# Side-chain swaps in a nanobody modelled against a beta-lactamase hydrolase-like protein

The nanobody covered a mostly helical surface of a beta-lactamase hydrolase-like protein from Hyphomicrobiales. Two helices formed most of the site, with a strand and nearby loops at its edge. Every structure and binding outcome described here came from computation rather than experiment.

Target sequence: MKQVTDKLWISGQPTDADLAVAAQAGIRRIINNRPENEEPTQPGMAEAAALAGQLGMDFVNVPVTPGRYTLEAVRAFQKAFAEAQGPVLAHCKGGTRSLTLWAIGEVLDGRMKLTDIDALGERLGTNLAGAKDWLRTNS

Starting nanobody sequence: EVQLVESGGGLVQPGGSLRLSCAASGGTFSSDLWGWFRQAPGKEREFVAAILPSYGFTAYADSVKGRFTISADNSKNTAYLQMNSLKPEDTAVYYCAKLRGIFEFDWGQGTLVTVSS

Predicted starting complex, target first:
Amino acid sequence: MKQVTDKLWISGQPTDADLAVAAQAGIRRIINNRPENEEPTQPGMAEAAALAGQLGMDFVNVPVTPGRYTLEAVRAFQKAFAEAQGPVLAHCKGGTRSLTLWAIGEVLDGRMKLTDIDALGERLGTNLAGAKDWLRTNS
Amino acid sequence: EVQLVESGGGLVQPGGSLRLSCAASGGTFSSDLWGWFRQAPGKEREFVAAILPSYGFTAYADSVKGRFTISADNSKNTAYLQMNSLKPEDTAVYYCAKLRGIFEFDWGQGTLVTVSS
């Protein structure tokens, strides 16, 4: 679990134990950024949502194929994050897609500069070249 | 201040059984989530099992499923790990953990389990 803001954490694919930890640490919403059936060992969306609900957390799917970011997914991510009733854990396979969606949204809305993305990636140990590439192509 | 004390480690032959205990004291716990972790020499600490009794929740690492059983007794503020069908690969220092605040854990000092002929 890596902290992005006071209210946003990111991770790779959480295990069942990771979801229990998240719930008990005060996470109120899980945002899944993985498409269904990306890998054979991946939990299904319905299964993950059911466990999150059992543990008292909301579960929202905003699936993104690696390297195929869209404005629609960025805005869906922002909506899911803004509407959460408390702290959020966003995840994909490794955490990169989740952080990329958030970072693109922050730059588009003027809360972060394009030039701040490398520092963010270094702080969180995450390669954000995809965020920079998307922003350069779509600005 | 929360203190966690593991016990029940020792030397056992392959195929044998051990029961680990973890007693918690000295504080107010924000959660009844218990975890067991282990660390073999030269390796990173890895997850073994977790229990959240208030939600009827248990989880196990794939390498121990069907062989290990986690349980808890809230009246004794104690968690247990029943380890059956032990293998040499289970040799490690076993740590219990309790969640403290946001994604931070209190850890015990560990108990050594050695599985060897």

Residues were numbered sequentially along each chain, not by an antibody scheme. At the start, the binder's CDR1 lay against target A20, V21 and Q24, and CDR2 reached from that helix across to target L51, Q54 and L55. CDR3 covered the area around target M1, W9, V21 and A25. All swaps were made in the binder, and each trial was compared with the parent sequence, meaning the best design up to that point.

## Trial 1: Y55N

Y55N replaced a CDR2 tyrosine that rested against target Q54 and L55. Introducing it was predicted to lower binding sharply, and the parent sequence was kept.

The variant had no reliable pose, so its contacts could not be assigned. Asparagine is short and polar, and it probably could not cover target L55 as the tyrosine had.

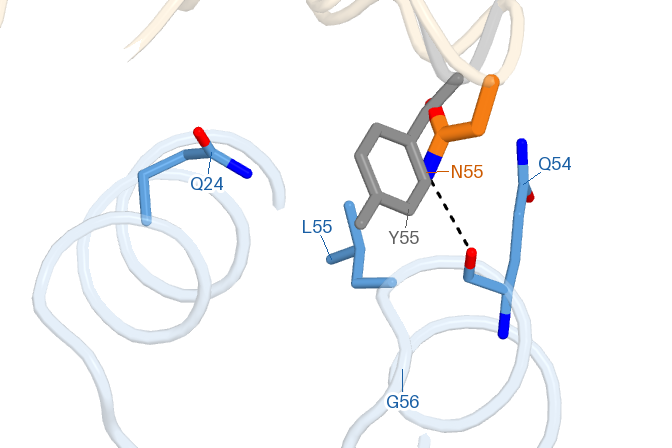
Y55N beside target Q24, Q54, L55 and G56, with the old side chain in gray, the new one in orange and target residues in blue. Throughout, dashed lines are the polar contacts of just the one model drawn; the text counts only contacts that most of the models share.

## Trial 2: F103D

F103D changed a CDR3 phenylalanine that touched target M1, W9, V21, A22, A25 and I27. With this swap, modelled binding came out far weaker than for the parent sequence, which was retained.

No dependable complex emerged. Those target side chains are all nonpolar, and an aspartate among them would likely have to shed its water without finding a partner for its charge.

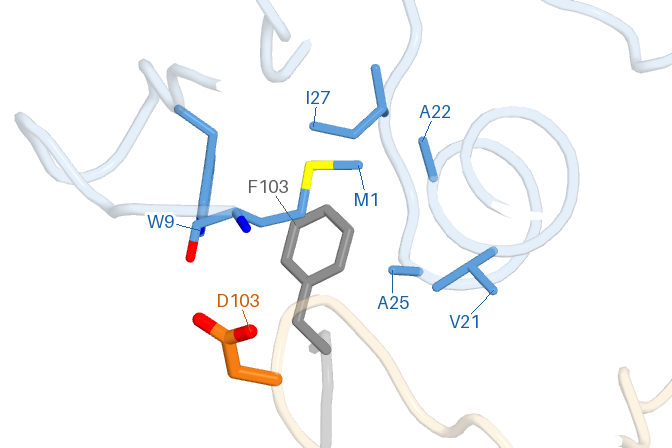
F103D laid onto the earlier design's pose, with target M1, W9, V21, A22, A25 and I27.

## Trial 3: W34M and Y55R

W34M altered a CDR1 residue with no consistent target contact, while Y55R replaced the tyrosine lying against target Q54 and L55. The pair was predicted to bind better than the parent sequence, and both swaps were carried forward.

M34 likewise made no regular contact. R55 still touched target L55 and formed a backbone hydrogen bond with target Q54, as did the neighboring binder G56. Binder F57 gained contact with target L55, although binder F57 and A59 left target A17 and binder L99 left target A25.

Arginine's long carbon stem may have preserved the nonpolar cover while the loop settled against the helix end. Because the swaps came together, neither could be given the credit alone.

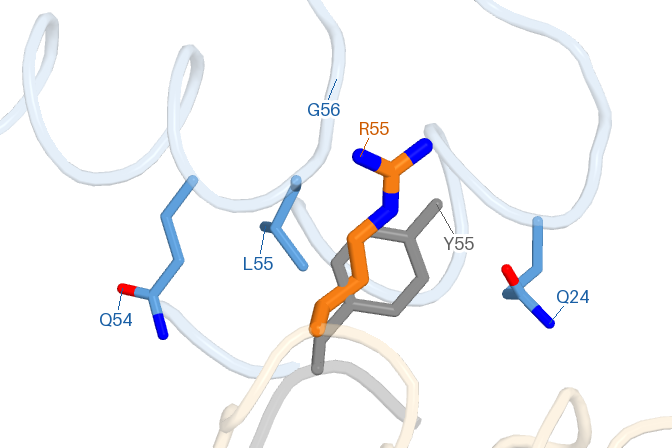
Y55R near target Q24, Q54, L55 and G56.

## Trial 4: F103K

F103K put lysine in place of the CDR3 phenylalanine, which in the new parent sequence touched target M1 and V21. Following the swap, predicted binding was greatly reduced, and the variant was dropped.

Its placement on the target was uncertain. With both aspartate and lysine faring badly, the likely problem was the loss of a hydrophobic ring to a charged group of either sign.

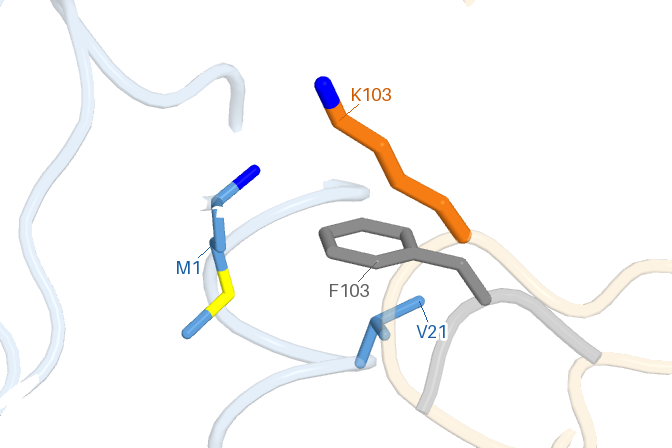
F103K with target M1 and V21.

## Trial 5: L99F

L99F enlarged a CDR3 leucine that contacted target V21 and Q24. Introducing the swap was expected to lower binding severely, so the parent sequence stood.

The model gave no trustworthy pose. Phenylalanine is also hydrophobic, which suggested a problem of shape: its rigid ring may not have fitted between the binder and the helix.

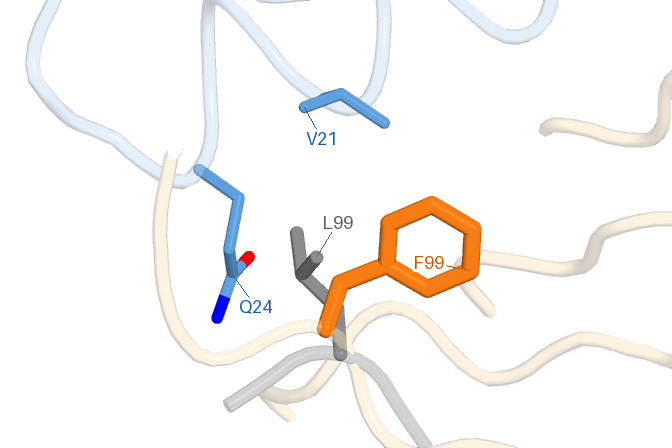
L99F with target V21 and Q24.

## Trial 6: I102M

I102M replaced a CDR3 isoleucine whose contact was with target A25. With methionine there, computed binding came out stronger, and the variant became the parent sequence.

M102 kept the contact with target A25 and also reached target W9. Binder F103 gained target W9 and A22, and binder L99 regained target A25. Methionine is longer and more flexible than isoleucine, and its sulfur interacts well with aromatic rings, which plausibly let CDR3 sit more closely against the tryptophan.

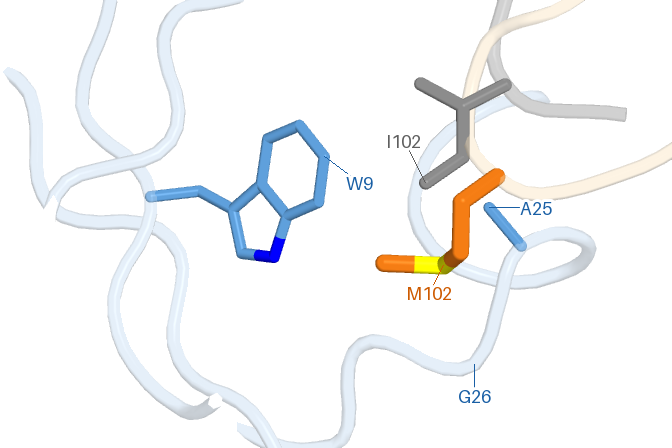
I102M near target W9, A25 and G26.

## Trial 7: F103R

F103R replaced the phenylalanine, now in contact with target M1, W9, V21, A22, A25 and I27. The prediction was of binding much weakened relative to the parent sequence, and the swap was discarded.

R103 held no stable contact with the target. Binder M102 picked up target M1, and binder L99 shifted from target A25 to V21. Binder S31 exchanged its earlier contacts with target Q24 for a backbone hydrogen bond. As with aspartate and lysine, the nonpolar patch appeared to have no place for a charge.

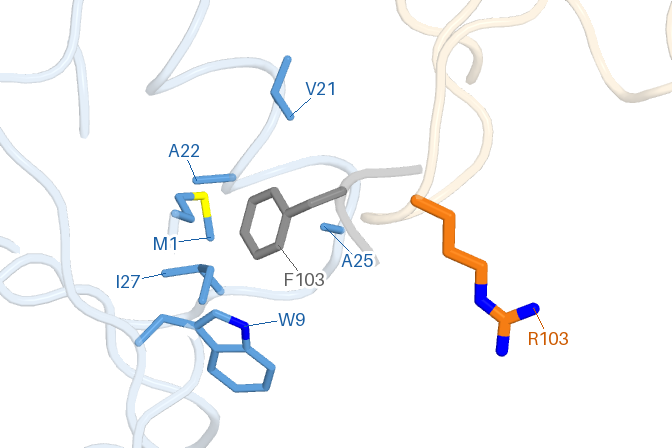
F103R with target M1, W9, V21, A22, A25 and I27.

## Trial 8: R55K

R55K exchanged the CDR2 arginine that touched target L55 and made a backbone hydrogen bond with target Q54. Following the swap, modelled binding was essentially unaltered, and the parent sequence kept its arginine.

K55 reproduced both interactions, so arginine's particular head group seemed unnecessary. Tyrosine, arginine and lysine can all lay a sizeable carbon surface on a leucine, whereas asparagine offers little.

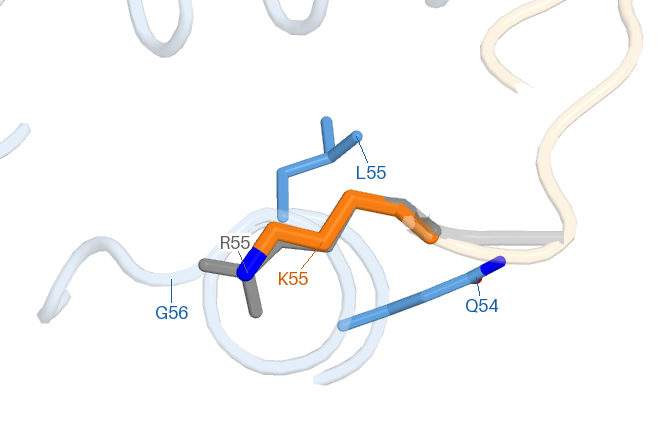
R55K beside target Q54, L55 and G56.

## Trial 9: L33F

L33F enlarged a CDR1 leucine seated against target A20, V21 and Q24. Introducing it was predicted to lower binding, and it was not adopted.

F33 touched the same target residues, but binder L52 lost target Q24 while binder A59 gained target D16. The ring may have nudged the neighboring CDR2 out of its preferred position on the helix.

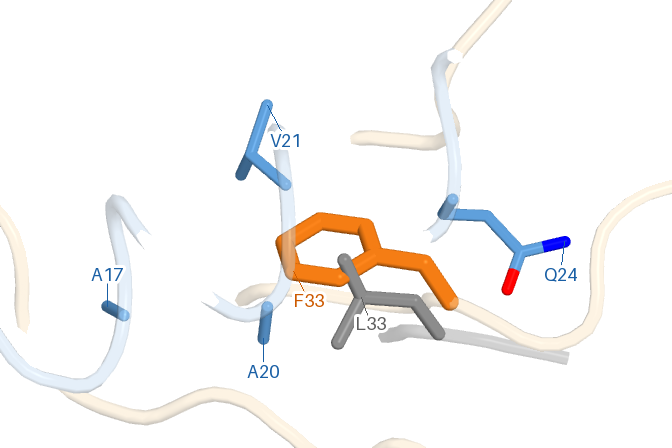
L33F with target A17, A20, V21 and Q24.

## Trial 10: G56E and M102L

G56E changed the CDR2 glycine that made a backbone hydrogen bond with target Q54, and M102L changed the CDR3 methionine touching target W9 and A25. With both swaps, predicted binding came out weaker than for the parent sequence, and neither was kept.

E56 and L102 retained their predecessors' contacts, and binder L99 gained target V21. Binder L33 lost target Q24, while binder S31 held that residue only through a backbone hydrogen bond. Losing glycine's backbone freedom or methionine's reach could have been responsible, but the trial did not separate the two.

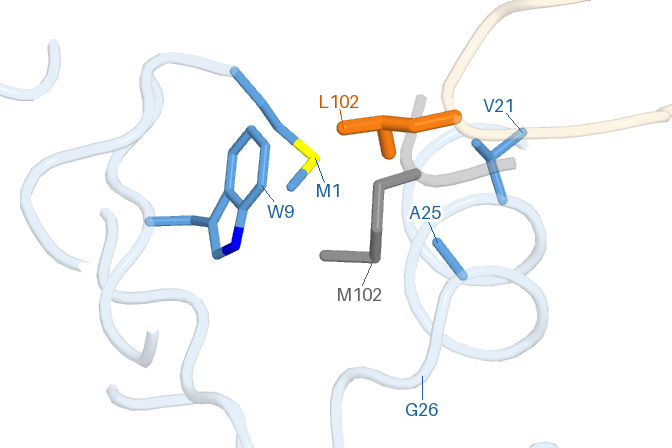
M102L near target M1, W9, V21, A25 and G26.

## Trial 11: S31R

S31R replaced a CDR1 serine that lay against target Q24 and hydrogen-bonded to it. Binding was computed to be weakened relative to the parent sequence, which stayed in place.

R31 made only a backbone hydrogen bond with target Q24. Binder L33 lost target Q24, binder F103 lost target A22, and binder L99 moved from target A25 to V21. The long side chain found no partner of its own and may have loosened the fit along the helix.

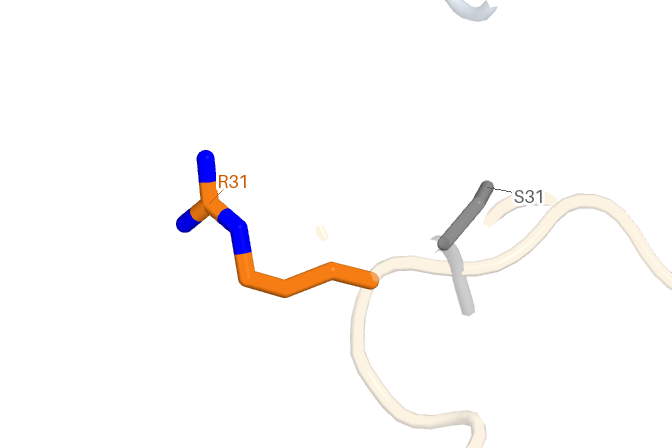
S31R with the old binder laid onto the new pose, where no target residue was close enough to be drawn.

## Trial 12: D32T

D32T altered a CDR1 aspartate that only grazed target Q24. Following the swap, expected binding was reduced, and the parent sequence was retained.

T32 was just as peripheral. Binder S31 and L33 formed backbone hydrogen bonds with target Q24, but S31 lost its earlier contacts there and binder L99 lost target A25. These changes did not clearly explain the decline, though aspartate may have helped to shape the loop.

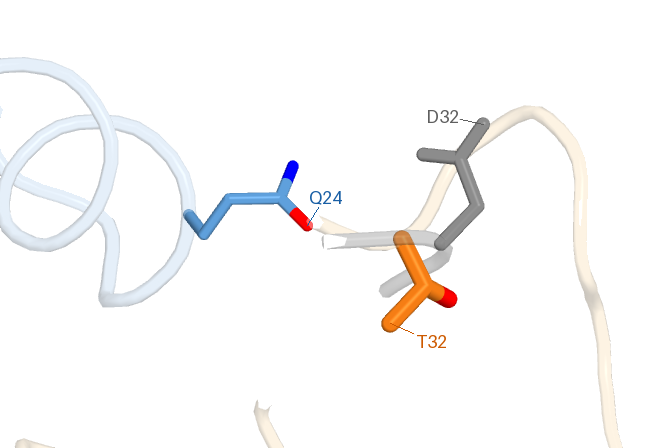
D32T near target Q24.

## Trial 13: F57I

F57I replaced the CDR2 phenylalanine that spanned target D16, A17, A20, L51 and L55. Introducing isoleucine was predicted to lower binding steeply, and the swap was set aside.

The variant could not be placed with confidence. A broad, flat ring could bridge the two helices, while the shorter, branched isoleucine probably could not, despite being hydrophobic.

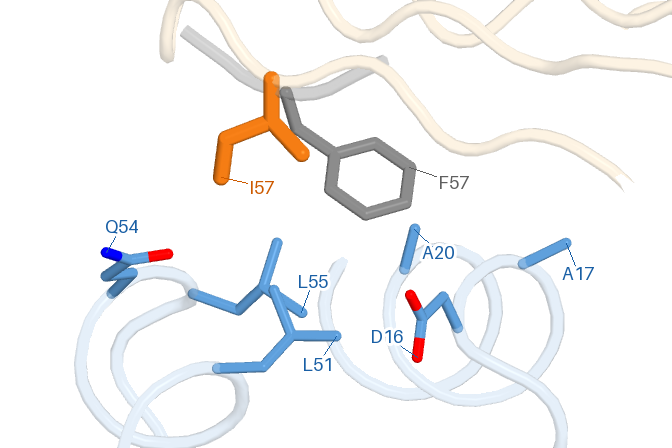
F57I with target D16, A17, A20, L51, Q54 and L55.

## Trial 14: L99I

L99I changed the branching of the CDR3 leucine, then in contact with target Q24 and A25. With isoleucine, modelled binding came out stronger than for the parent sequence, and the swap was carried forward.

I99 sat against target V21 instead. Binder M102 extended to target M1 and A22, while binder F103 lost target M1. Binder S31 traded its earlier contacts with target Q24 for a backbone hydrogen bond, a change also seen in weaker variants and so a poor guide to outcome.

Together with L99F, the result suggested a tight space suited to a compact aliphatic side chain. Isoleucine's shape may have let M102 settle further into the nonpolar patch.

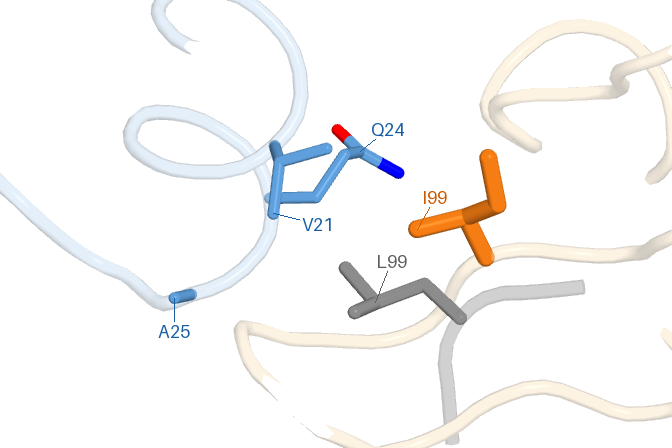
L99I with target V21, Q24 and A25.

## Trial 15: L33W

L33W placed tryptophan where the CDR1 leucine met target A20, V21 and Q24. The computed result was binding greatly weakened relative to the parent sequence, and leucine was kept.

No convincing pose was found. The penalty grew from phenylalanine to tryptophan, consistent with limited room against this helix face, although the two were tried in different parent sequences.

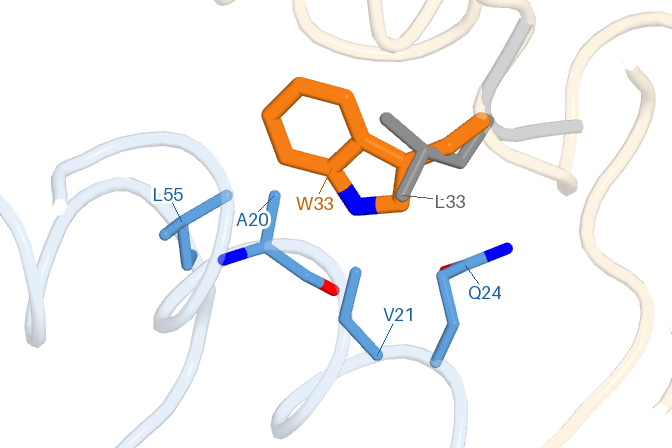
L33W laid onto the earlier design's pose, with target A20, V21, Q24 and L55.

## Trial 16: L52P

L52P replaced a CDR2 leucine that touched target Q24. Following the swap, predicted binding was sharply reduced, and the parent sequence was unchanged.

The modelled arrangement was too uncertain to yield contacts. Proline shortens the side chain, removes a backbone hydrogen-bond donor and restricts the chain, so it may have distorted the loop carrying binder R55, G56 and F57.

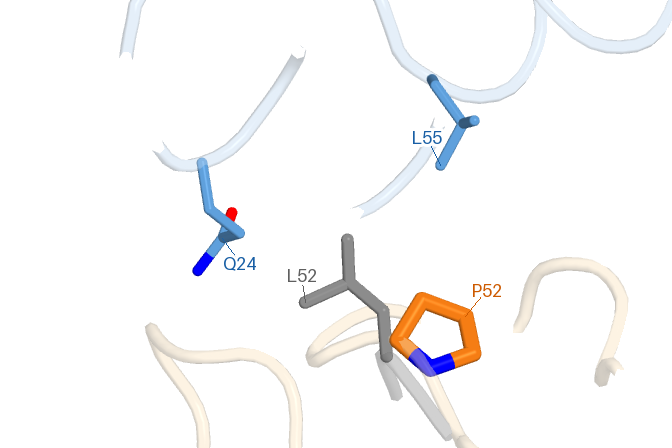
L52P laid onto the earlier design's pose, with target Q24 and L55.

## Trial 17: D32W and L33V

D32W enlarged the CDR1 aspartate that brushed target Q24, and L33V shortened the leucine against target A20, V21 and Q24. Introducing both was expected to lower binding heavily, and neither was adopted.

The pair gave no reliable complex. Tryptophan could have disturbed the loop, or valine could have fallen short of the helix, but their effects could not be told apart.

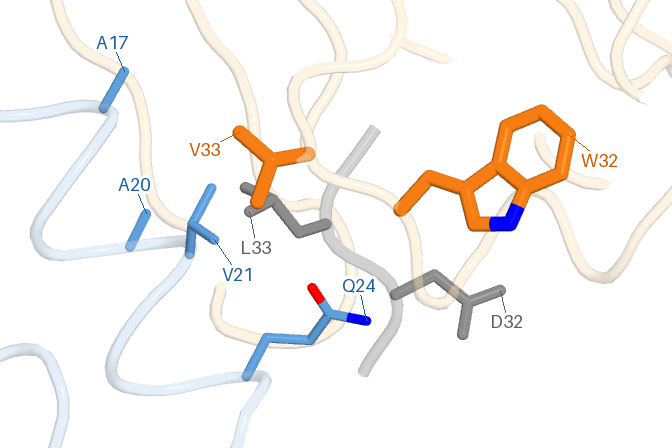
L33V and D32W with target A17, A20, V21 and Q24.

## The best design

The best design overall came from trial 14 and carried W34M, Y55R, L99I and I102M. It had a confidently modelled interface and was predicted to bind far better than the starting nanobody.

Final nanobody sequence: EVQLVESGGGLVQPGGSLRLSCAASGGTFSSDLMGWFRQAPGKEREFVAAILPSRGFTAYADSVKGRFTISADNSKNTAYLQMNSLKPEDTAVYYCAKIRGMFEFDWGQGTLVTVSS

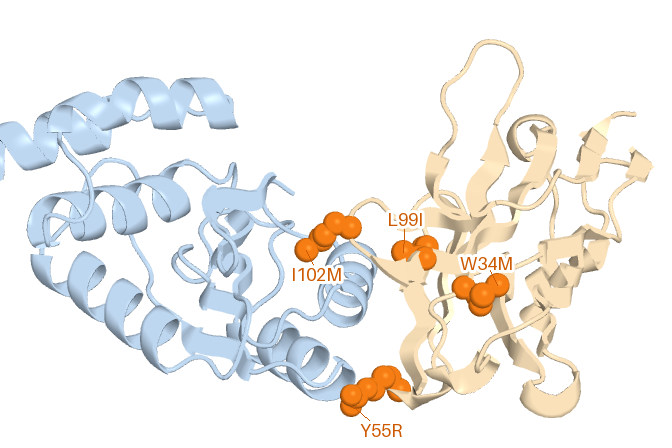
The whole final complex, with the target in pale blue, the binder in pale orange and the side chains that differed from the start as orange spheres.

## What the predictions favored for this target

The predictions favored closely fitted hydrophobic side chains along the target helix bearing A20, V21 and Q24. Leucine suited binder position 33 and isoleucine position 99, while aromatic rings were disfavored at both. In the final design, binder S31 and L52 also engaged target Q24, and framework F47 touched target A17.

For the nonpolar patch of target M1, W9, A22, A25 and I27, the predictions favored a flexible methionine at binder position 102 beside phenylalanine at 103. In the final model, M102 covered most of this patch and F103 rested on target W9. Every charged replacement tried at 103 carried a large predicted penalty.

Toward the second helix, the preferred arrangement had phenylalanine at binder position 57 bridging target D16 and A20 to L51 and L55. A long side chain at binder position 55, arginine or lysine about equally, covered target L55, and binder positions 55 and 56 made backbone hydrogen bonds with target Q54. The predictions argued against asparagine at binder position 55, isoleucine at 57 and proline at 52, and less strongly against arginine at 31 and threonine at 32.